Redesigning an antibody against a bacterial winged helix-turn-helix protein

Our starting design was an antibody Fv that sat against the helices and neighbouring loops of a bacterial winged helix-turn-helix domain-containing protein. Every structure and binding effect here was a computational prediction, with no experimental measurement behind it.

The target: MHMKTGEMAGEIWQALSSKGPLTLSTLMNETEEDYTVLLMGLGWLLREDKIKVEKKGKAWSISLK

The starting design: VH: QVQLVQSGAEVKKPGSSVKVSCKASGGTSGLSYDSWVRQAPGQGLEWMGWIDIKLNVTNYAQKFQGRVIITADESSNTAYMELNSLKSEDTAVYYCAKTVMRFFFVGGRFDSTIDSIWGQGTMVTVSS VL: DIVLTQTPLSLPVSLGDQASISCRSSQSLVDSFGQTLLHWYLQKPGQSPKLLIYKVSNRASGVPDRFSGSGSGTDFTLKISRVEAEDLGVYFCSQTDKKLRETFGAGTKLELK

Structure prediction before any mutation:
């Protein structure tokens, strides 16, 4: 659980680093991991103050701080 | 406890569209998402897609990709399913169902409970 | 593309009988957390489906203990120890995959002889 969440957090960070801001839907579609693991990985990065989450219209945009 | 109330029955012509609403009463904690499932007369259950209202994330069954649009209004806690280009084989009862997953640790193990609450169904009849 | 195969499709019983319904999946249903997301629903005539059993063996709130679920891997079973009139209807197994997509078995109609 903890290791899998940390691995997901690293994958999210790398995607944001290389591609810039992404929507939650795009992240979900691009990962092979469980939806719940994706949400936990995002929670990890938020707790570590590594990402910014903004609502743009109805979409949630995720970007690096 | 959560209750789901759907919009009323509809009679539609082939080629038209239908939009069914599903309003939840009561709140949820944990991960929740609303699924749309249909049942043709005398047939089984067919999953169409889901939406997480809070996060505005959707997933559609491949069969319905391009014909179904699932949306929501978070302020009214209402989900919507729109099915386009209707055909007679789309005649079915359309259900919304809310799944709530609550995660916890017990004795050092990860576990979860799952609730599934279904609306009353909306009959959509497609005929000339 | 997970397929759930239920057997039998029709199960005639007398009240008080034990009933057993099988659900087989085309592949393993274990998620990333080691949980098996195989569920059972009952749809009584004229009603919406209602959750009976979640994650193989957990009874939903208000479900009598005469209902039990078991299984592992790809083979799962729902048992009713003593059938009552209120148990008649169509039973569906379902699974939820890692993207929360759902598939259903074809259903098993539990009916009086």
């Amino acid at each position: 659980m903890h290791m899998k969440t940390g691995e997901m957090a690293g994958e999210i960070w790398q995607a944001l680093s290389s591609k810039g801001p992404l929507t939650l839907s795009t992240l979900m579609n691009e990962t092979e991991e469980d939806y719940t693991v994706l949400l936990m990985g995002l929670g990890w990065l938020l707790r570590e103050d590594k990402i910014k989450v903004e609502k743009k219209g109805k979409a949630w945009s995720i970007s690096l701080k | 406890q959560v209750q789901l109330v759907q919009s009323g029955a509809e009679v539609k012509k082939p080629g038209s569209s239908v939009k069914v609403s599903c309003k939840a009463s009561g709140g949820t904690s944990g991960l929740s998402y609303d699924s749309w499932v249909r049942q043709a007369p005398g047939q089984g259950l067919e999953w169409m897609g889901w939406i997480d209202i809070k996060l505005n994330v959707t997933n559609y069954a491949q069969k319905f990709q391009g014909r179904v649009i699932i949306t929501a209004d978070e302020s009214s806690n209402t989900a919507y399913m729109e099915l386009n280009s209707l055909k007679s084989e789309d005649t079915a009862v359309y259900y919304c169902a809310k799944t709530v997953m609550r995660f916890f640790f017990v004795g050092g193990r990860f576990d979860s409970t799952i609730d599934s609450i279904w609306g009353q169904g909306t009959m959509v009849t497609v005929s000339s | 593309d997970i397929v759930l195969t239920q057997t039998p499709l029709s199960l005639p019983v007398s009240l008080g009988d034990q009933a057993s319904i099988s659900c087989r999946s085309s592949q393993s249903l274990v998620d990333s957390f080691g949980q098996t997301l195989l569920h059972w629903y009952l749809q009584k005539p004229g009603q919406s489906p209602k959750l009976l059993i979640y994650k193989v063996s957990n009874r939903a709130s208000g479900v009598p203990d005469r209902f039990s679920g078991s299984g592992s891997g790809t083979d799962f079973t729902l048992k009713i120890s003593r059938v009552e009139a209120e148990d008649l209807g169509v039973y569906f197994c379902s699974q939820t995959d890692k993207k929360l997509r759902e598939t259903f078995g074809a259903g098993t109609k539990l009916e009086l002889k």

Numbering ran sequentially along each chain. Heavy L31, W50, V57 and light L100 gathered around target Y35, which hydrogen-bonded to heavy D52. Light CDR1 covered target D34 and a largely nonpolar patch including V37 and M40, while light CDR3 bonded to the target backbone. Heavy E74 formed a salt bridge with target K55.

Trial 1. Heavy D52->L was expected to reduce affinity sharply. The aspartate had hydrogen-bonded to target Y35, which leucine's side chain could not do. No reliable bound structure emerged, so either that loss or the branched shape might have been responsible.

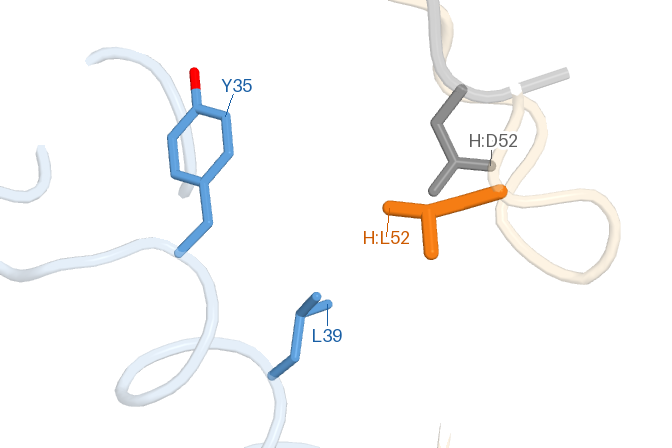
Heavy D52->L beside target Y35 and L39, with the old side chain gray, the new one orange and target residues blue. The close-ups each come from a single predicted structure, whose polar contacts are dashed; only those that persist from model to model count as bonds in the text.

Trial 2. Heavy R109->D left predicted affinity essentially unchanged. Neither residue at this CDR3 position made lasting contact with the target, which probably explained why a charge reversal was tolerated. We kept the starting design.

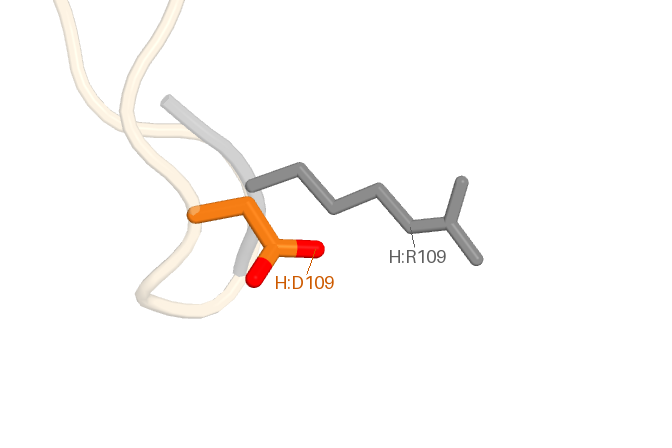
Heavy R109->D, with no target residue close enough to draw.

Trial 3. For heavy V106->S, the predicted effect was neutral. Also in CDR3, both side chains stayed clear of the target, so making this position polar apparently changed little. Valine remained.

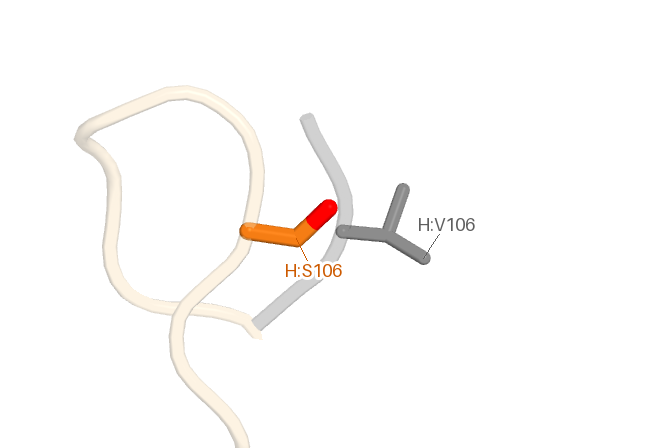
Heavy V106->S, with no target residue in close range.

Trial 4. Heavy F103->M, light D31->W and light F33->T together made little difference to predicted affinity. Methionine preserved the contact with target T36, and tryptophan replaced a like-charge encounter with target D34 by packing. Threonine, however, gave up phenylalanine's broad hold on target M1, T36, V37 and M40. Gains and losses may have cancelled, and none of the substitutions was kept.

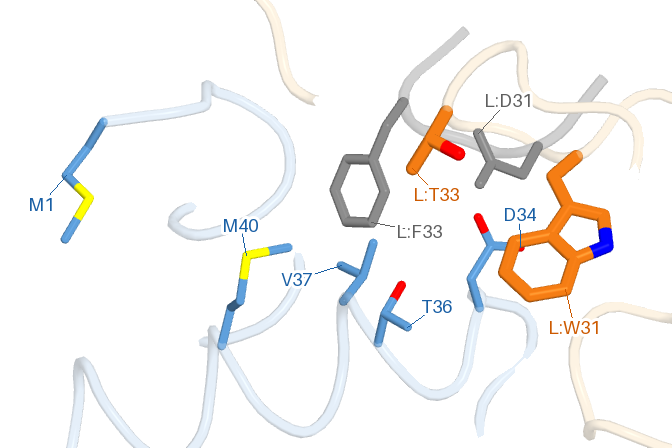
Light F33->T and D31->W with target M1, D34, T36, V37 and M40.

Trial 5. Heavy F110->H was expected to leave affinity about where it was. Phenylalanine had rested against target M1 and M40, whereas the more polar histidine reached only M1. The lost contact seemed dispensable, but nothing was gained by the switch.

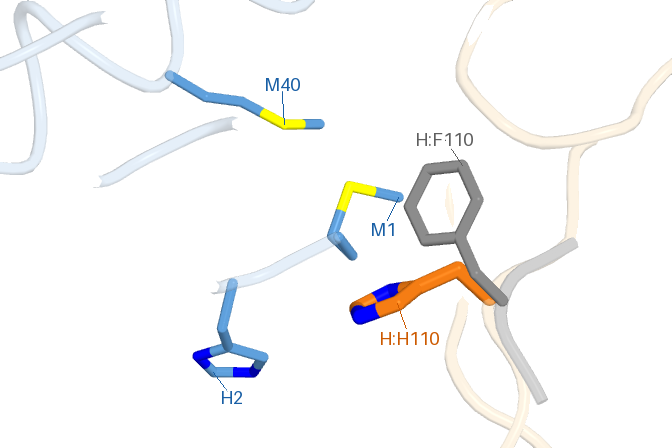
Heavy F110->H near target M1, H2 and M40.

Trial 6. Heavy V57->W had a strongly negative predicted effect. This CDR2 valine had nestled against target L24 and Y35, and with tryptophan the complex could not be modelled reliably. The large ring system probably did not fit.

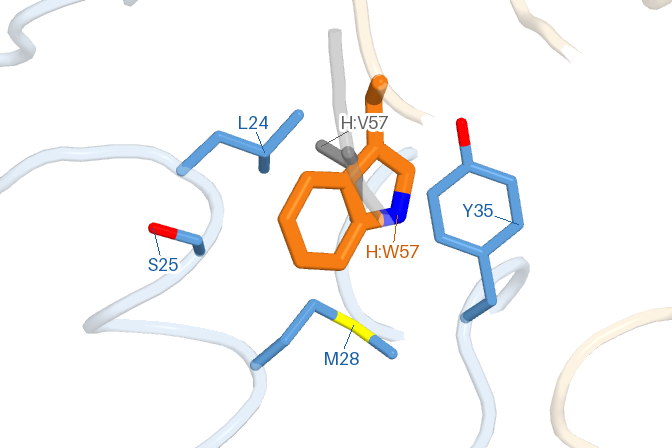
Heavy V57->W among target L24, S25, M28 and Y35.

Trial 7. With heavy K54->R, predicted affinity held roughly steady. Lysine had bonded to target W60 through its backbone; arginine only grazed W60 but preserved the positive charge. Light S32 gained a hydrogen bond to target E33, and the starting design remained the best design so far.

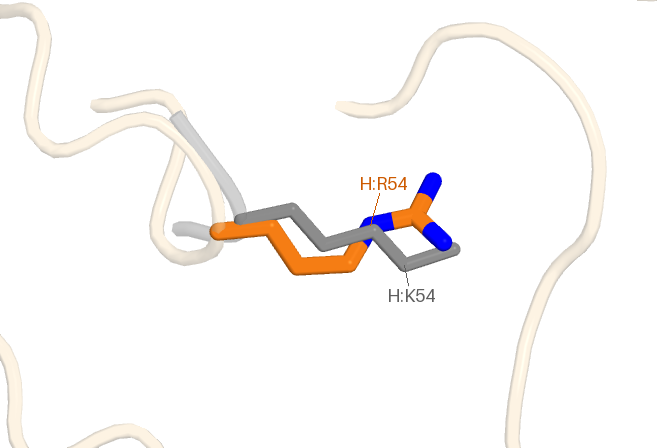
Heavy K54->R, with no target residue near enough to show.

Trial 8. Light L37->Q was expected to enhance affinity. Neither residue engaged the target consistently, so any benefit was presumably indirect, perhaps through the shape of light CDR1. In that loop, light S32 exchanged its backbone bond to target D34 for a hydrogen bond to E33, and light F33 left target T36. These shifts did not clearly explain the gain. The glutamine was carried forward.

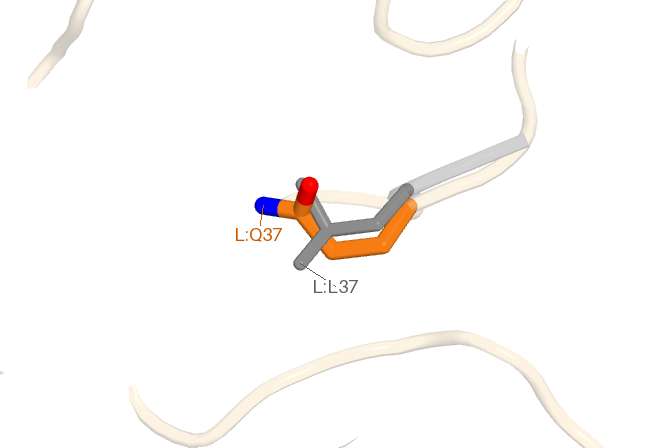
Light L37->Q, with no target residue close enough to draw.

Trial 9. The predicted effect of heavy D52->K was severely negative. A long, positive side chain replaced the partner of target Y35, and no dependable binding geometry was found. Burying that charge beside nonpolar target residues may have been costly.

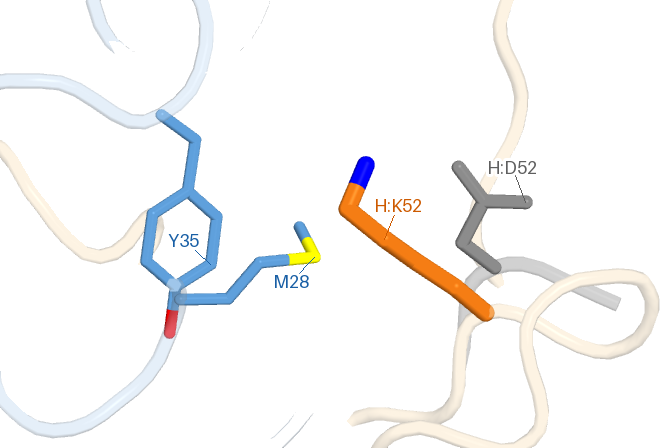
Heavy D52->K beside target M28 and Y35.

Trial 10. Combining heavy D52->E, heavy F103->W and light F33->E was expected to reduce affinity greatly. The substitutions lengthened the acid beside target Y35, added bulk at target T36 and put a charge where phenylalanine had covered target M1, V37 and M40. Without a trustworthy complex, we could not single out a cause.

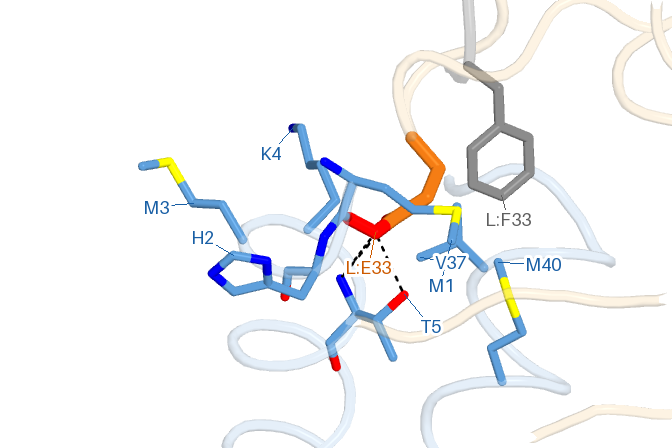
Light F33->E with target M1, H2, M3, K4, T5, V37 and M40.

Trial 11. Heavy L55->Y, heavy N56->L and light K98->G had a negative predicted effect as a group. Tyrosine still met target L24 but traded L39 for W60. Leucine stayed against target K58 without asparagine's hydrogen bond to its backbone. Glycine retained the backbone bond with target Y35 but lost the packing against D34. Any of these losses could have contributed, and the set was dropped.

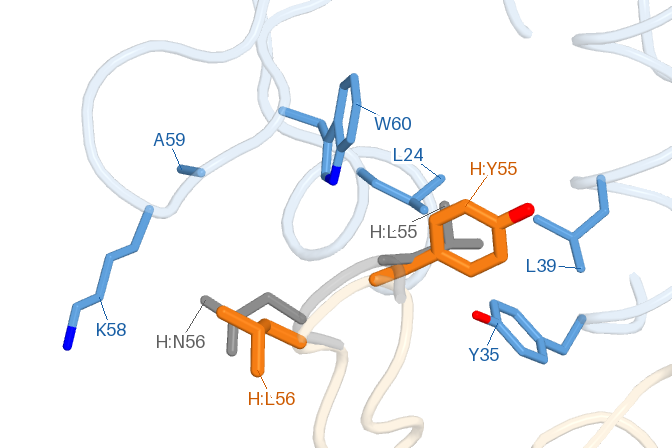
Heavy L55->Y and N56->L with target L24, Y35, L39, K58, A59 and W60.

Trial 12. Light F33->P was expected to reduce affinity. The ring's contacts with target M1, V37 and M40 disappeared, and proline supplied no lasting replacement. It may also have distorted the loop, since neighbouring light S32 lost its bond to target E33. New heavy-chain contacts with target T36 apparently did not compensate.

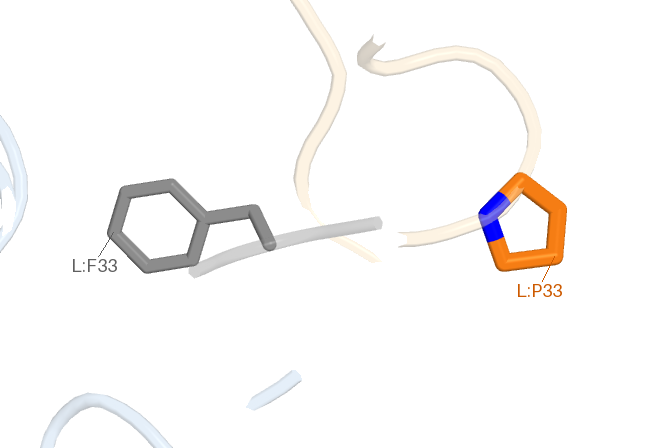
Light F33->P, with the old binder laid onto the new pose and no target residue close enough to draw.

Trial 13. For light D31->S, the predicted effect was negative. Removing an acid from beside target D34 should have relieved repulsion, so local chemistry did not explain this. Serine hardly reached D34, while heavy W50 and N59 lost target M28 and heavy N56 lost its packing against target K58. The aspartate, which we kept, may have helped position the antibody.

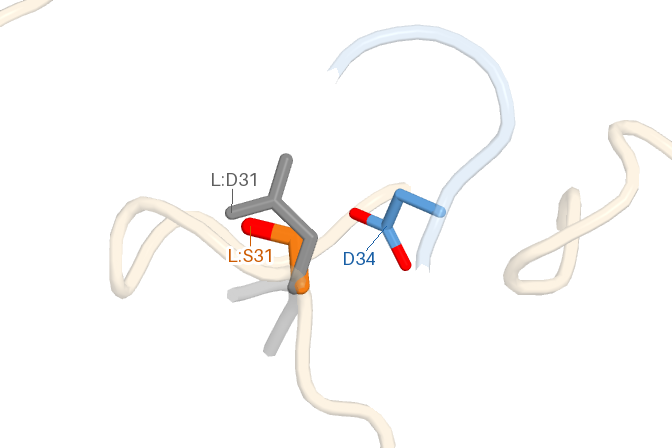
Light D31->S beside target D34.

Trial 14. Heavy F110->S brought no appreciable change in predicted affinity. Serine lost target M40 and merely brushed M1. Together with the histidine result, this suggested that the aromatic ring contributed little here. The design from trial 8 stood.

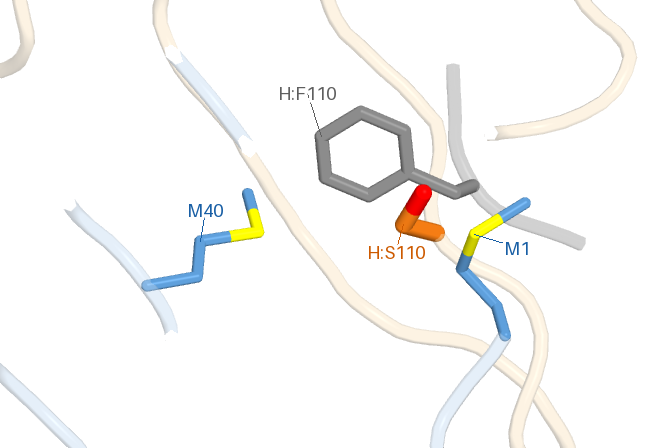
Heavy F110->S near target M1 and M40.

Trial 15. Heavy L55->F, heavy F110->I and light F33->Y were together expected to enhance affinity. Phenylalanine kept target L24 and L39 and added W60, extending a hydrophobic contact. Isoleucine largely withdrew from the target. Tyrosine held target V37 and M40, exchanged M1 for K4 and gained a hydrogen bond to T5, plausibly through its hydroxyl. Credit could not be divided among the substitutions, and all entered the best design so far.

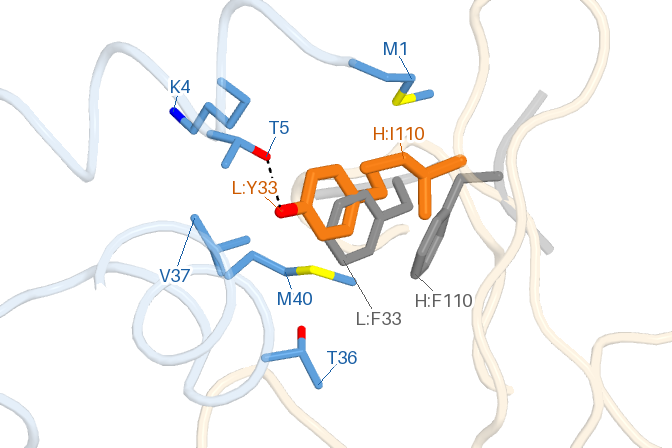
Light F33->Y and heavy F110->I with target M1, K4, T5, T36, V37 and M40.

Trial 16. Light K99->R had a positive predicted effect. Both residues hydrogen-bonded to the backbone of target M28, T31 and E33. Arginine's broad guanidinium group may have engaged those carbonyls more favorably, although the unchanged partners left this uncertain. Heavy F105 also picked up target M1. We kept the arginine.

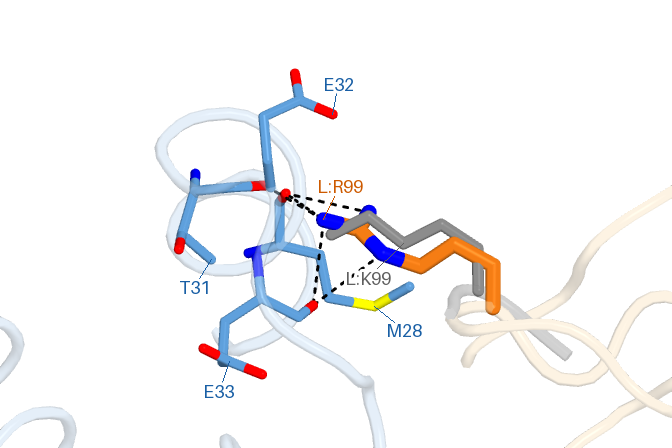
Light K99->R with target M28, T31, E32 and E33.

Trial 17. Heavy K54->E was expected to reduce affinity substantially. The backbone bond to target W60 survived, heavy N56 regained packing against target K58, and heavy F105 lost target M1, which hardly accounted for so large a drop. Because arginine had been tolerated, charge reversal was a plausible cause. Lysine stayed.

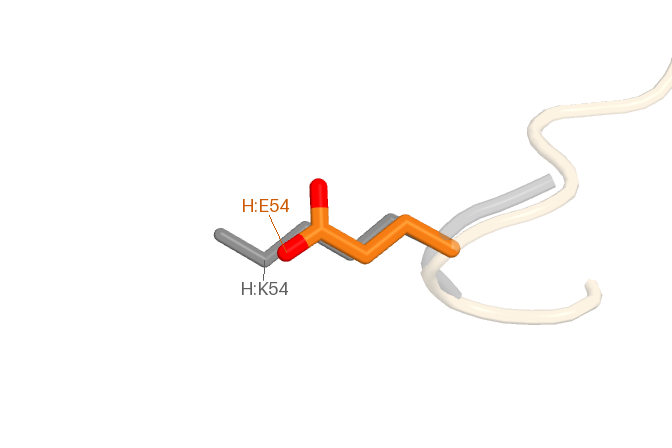
Heavy K54->E, with no target residue near enough to show.

Trial 18. The predicted effect of heavy D52->M was positive. The hydrogen bond to target Y35 gave way to hydrophobic contact with target M28 and L39. Light R99 now lay against Y35, though it lost its bond to the M28 backbone. Methionine, neutral and unbranched, may have fitted where leucine and lysine could not, but those had been tried in earlier backgrounds. It was carried forward.

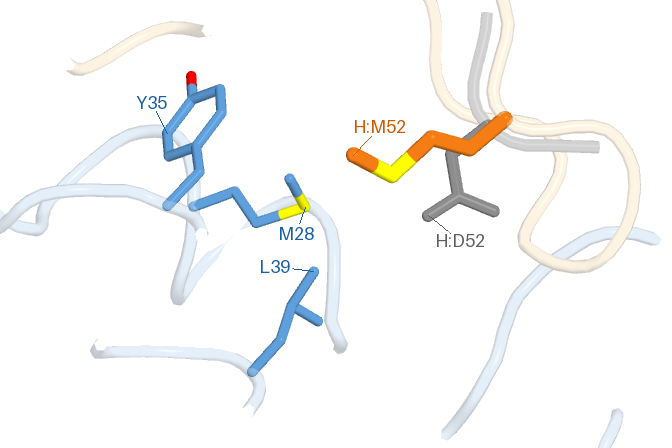
Heavy D52->M among target M28, Y35 and L39.

This was the best design overall, with a confidently modelled interface and an expected affinity far above the start. It carried heavy D52->M, L55->F and F110->I, and light F33->Y, L37->Q and K99->R.

The final design: VH: QVQLVQSGAEVKKPGSSVKVSCKASGGTSGLSYDSWVRQAPGQGLEWMGWIMIKFNVTNYAQKFQGRVIITADESSNTAYMELNSLKSEDTAVYYCAKTVMRFFFVGGRIDSTIDSIWGQGTMVTVSS VL: DIVLTQTPLSLPVSLGDQASISCRSSQSLVDSYGQTQLHWYLQKPGQSPKLLIYKVSNRASGVPDRFSGSGSGTDFTLKISRVEAEDLGVYFCSQTDKRLRETFGAGTKLELK

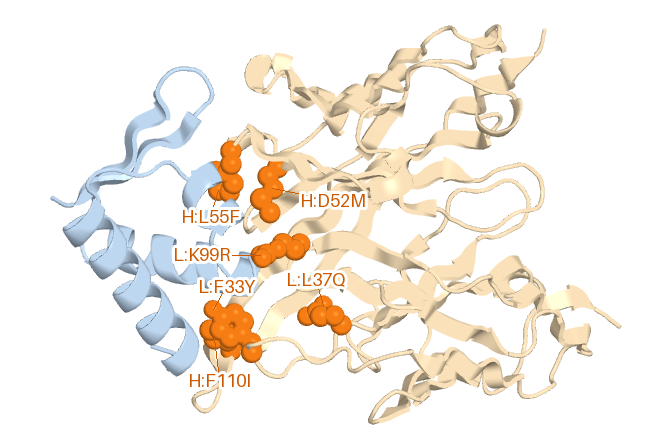
The whole final complex, with the target pale blue, the binder pale orange and side chains that differ from the start as orange spheres.

So what did this target want? The predictions favored hydrophobic coverage of target L24, M28, Y35, L39 and W60 by heavy CDR2: flexible methionine at 52, compact valine at 57, and tryptophan retained at 50. Phenylalanine at heavy 55 and tyrosine at light 33, the latter covering target V37 and M40 and bonding to T5, were favored as part of a combination.

Along target T31 to Y35, the predictions favored hydrogen bonds from light S32, K98 and especially arginine at light 99, with glutamine at light 37 apparently helping indirectly. Heavy 54 suited a positive side chain, and the salt bridge from heavy E74 to target K55 persisted. Heavy 106, 109 and 110 tolerated the substitutions tried.

The predictions argued against leucine or lysine at heavy 52, tryptophan at heavy 57, glutamate at heavy 54, proline at light 33, and serine at light 31, even though it removed an apparent charge clash.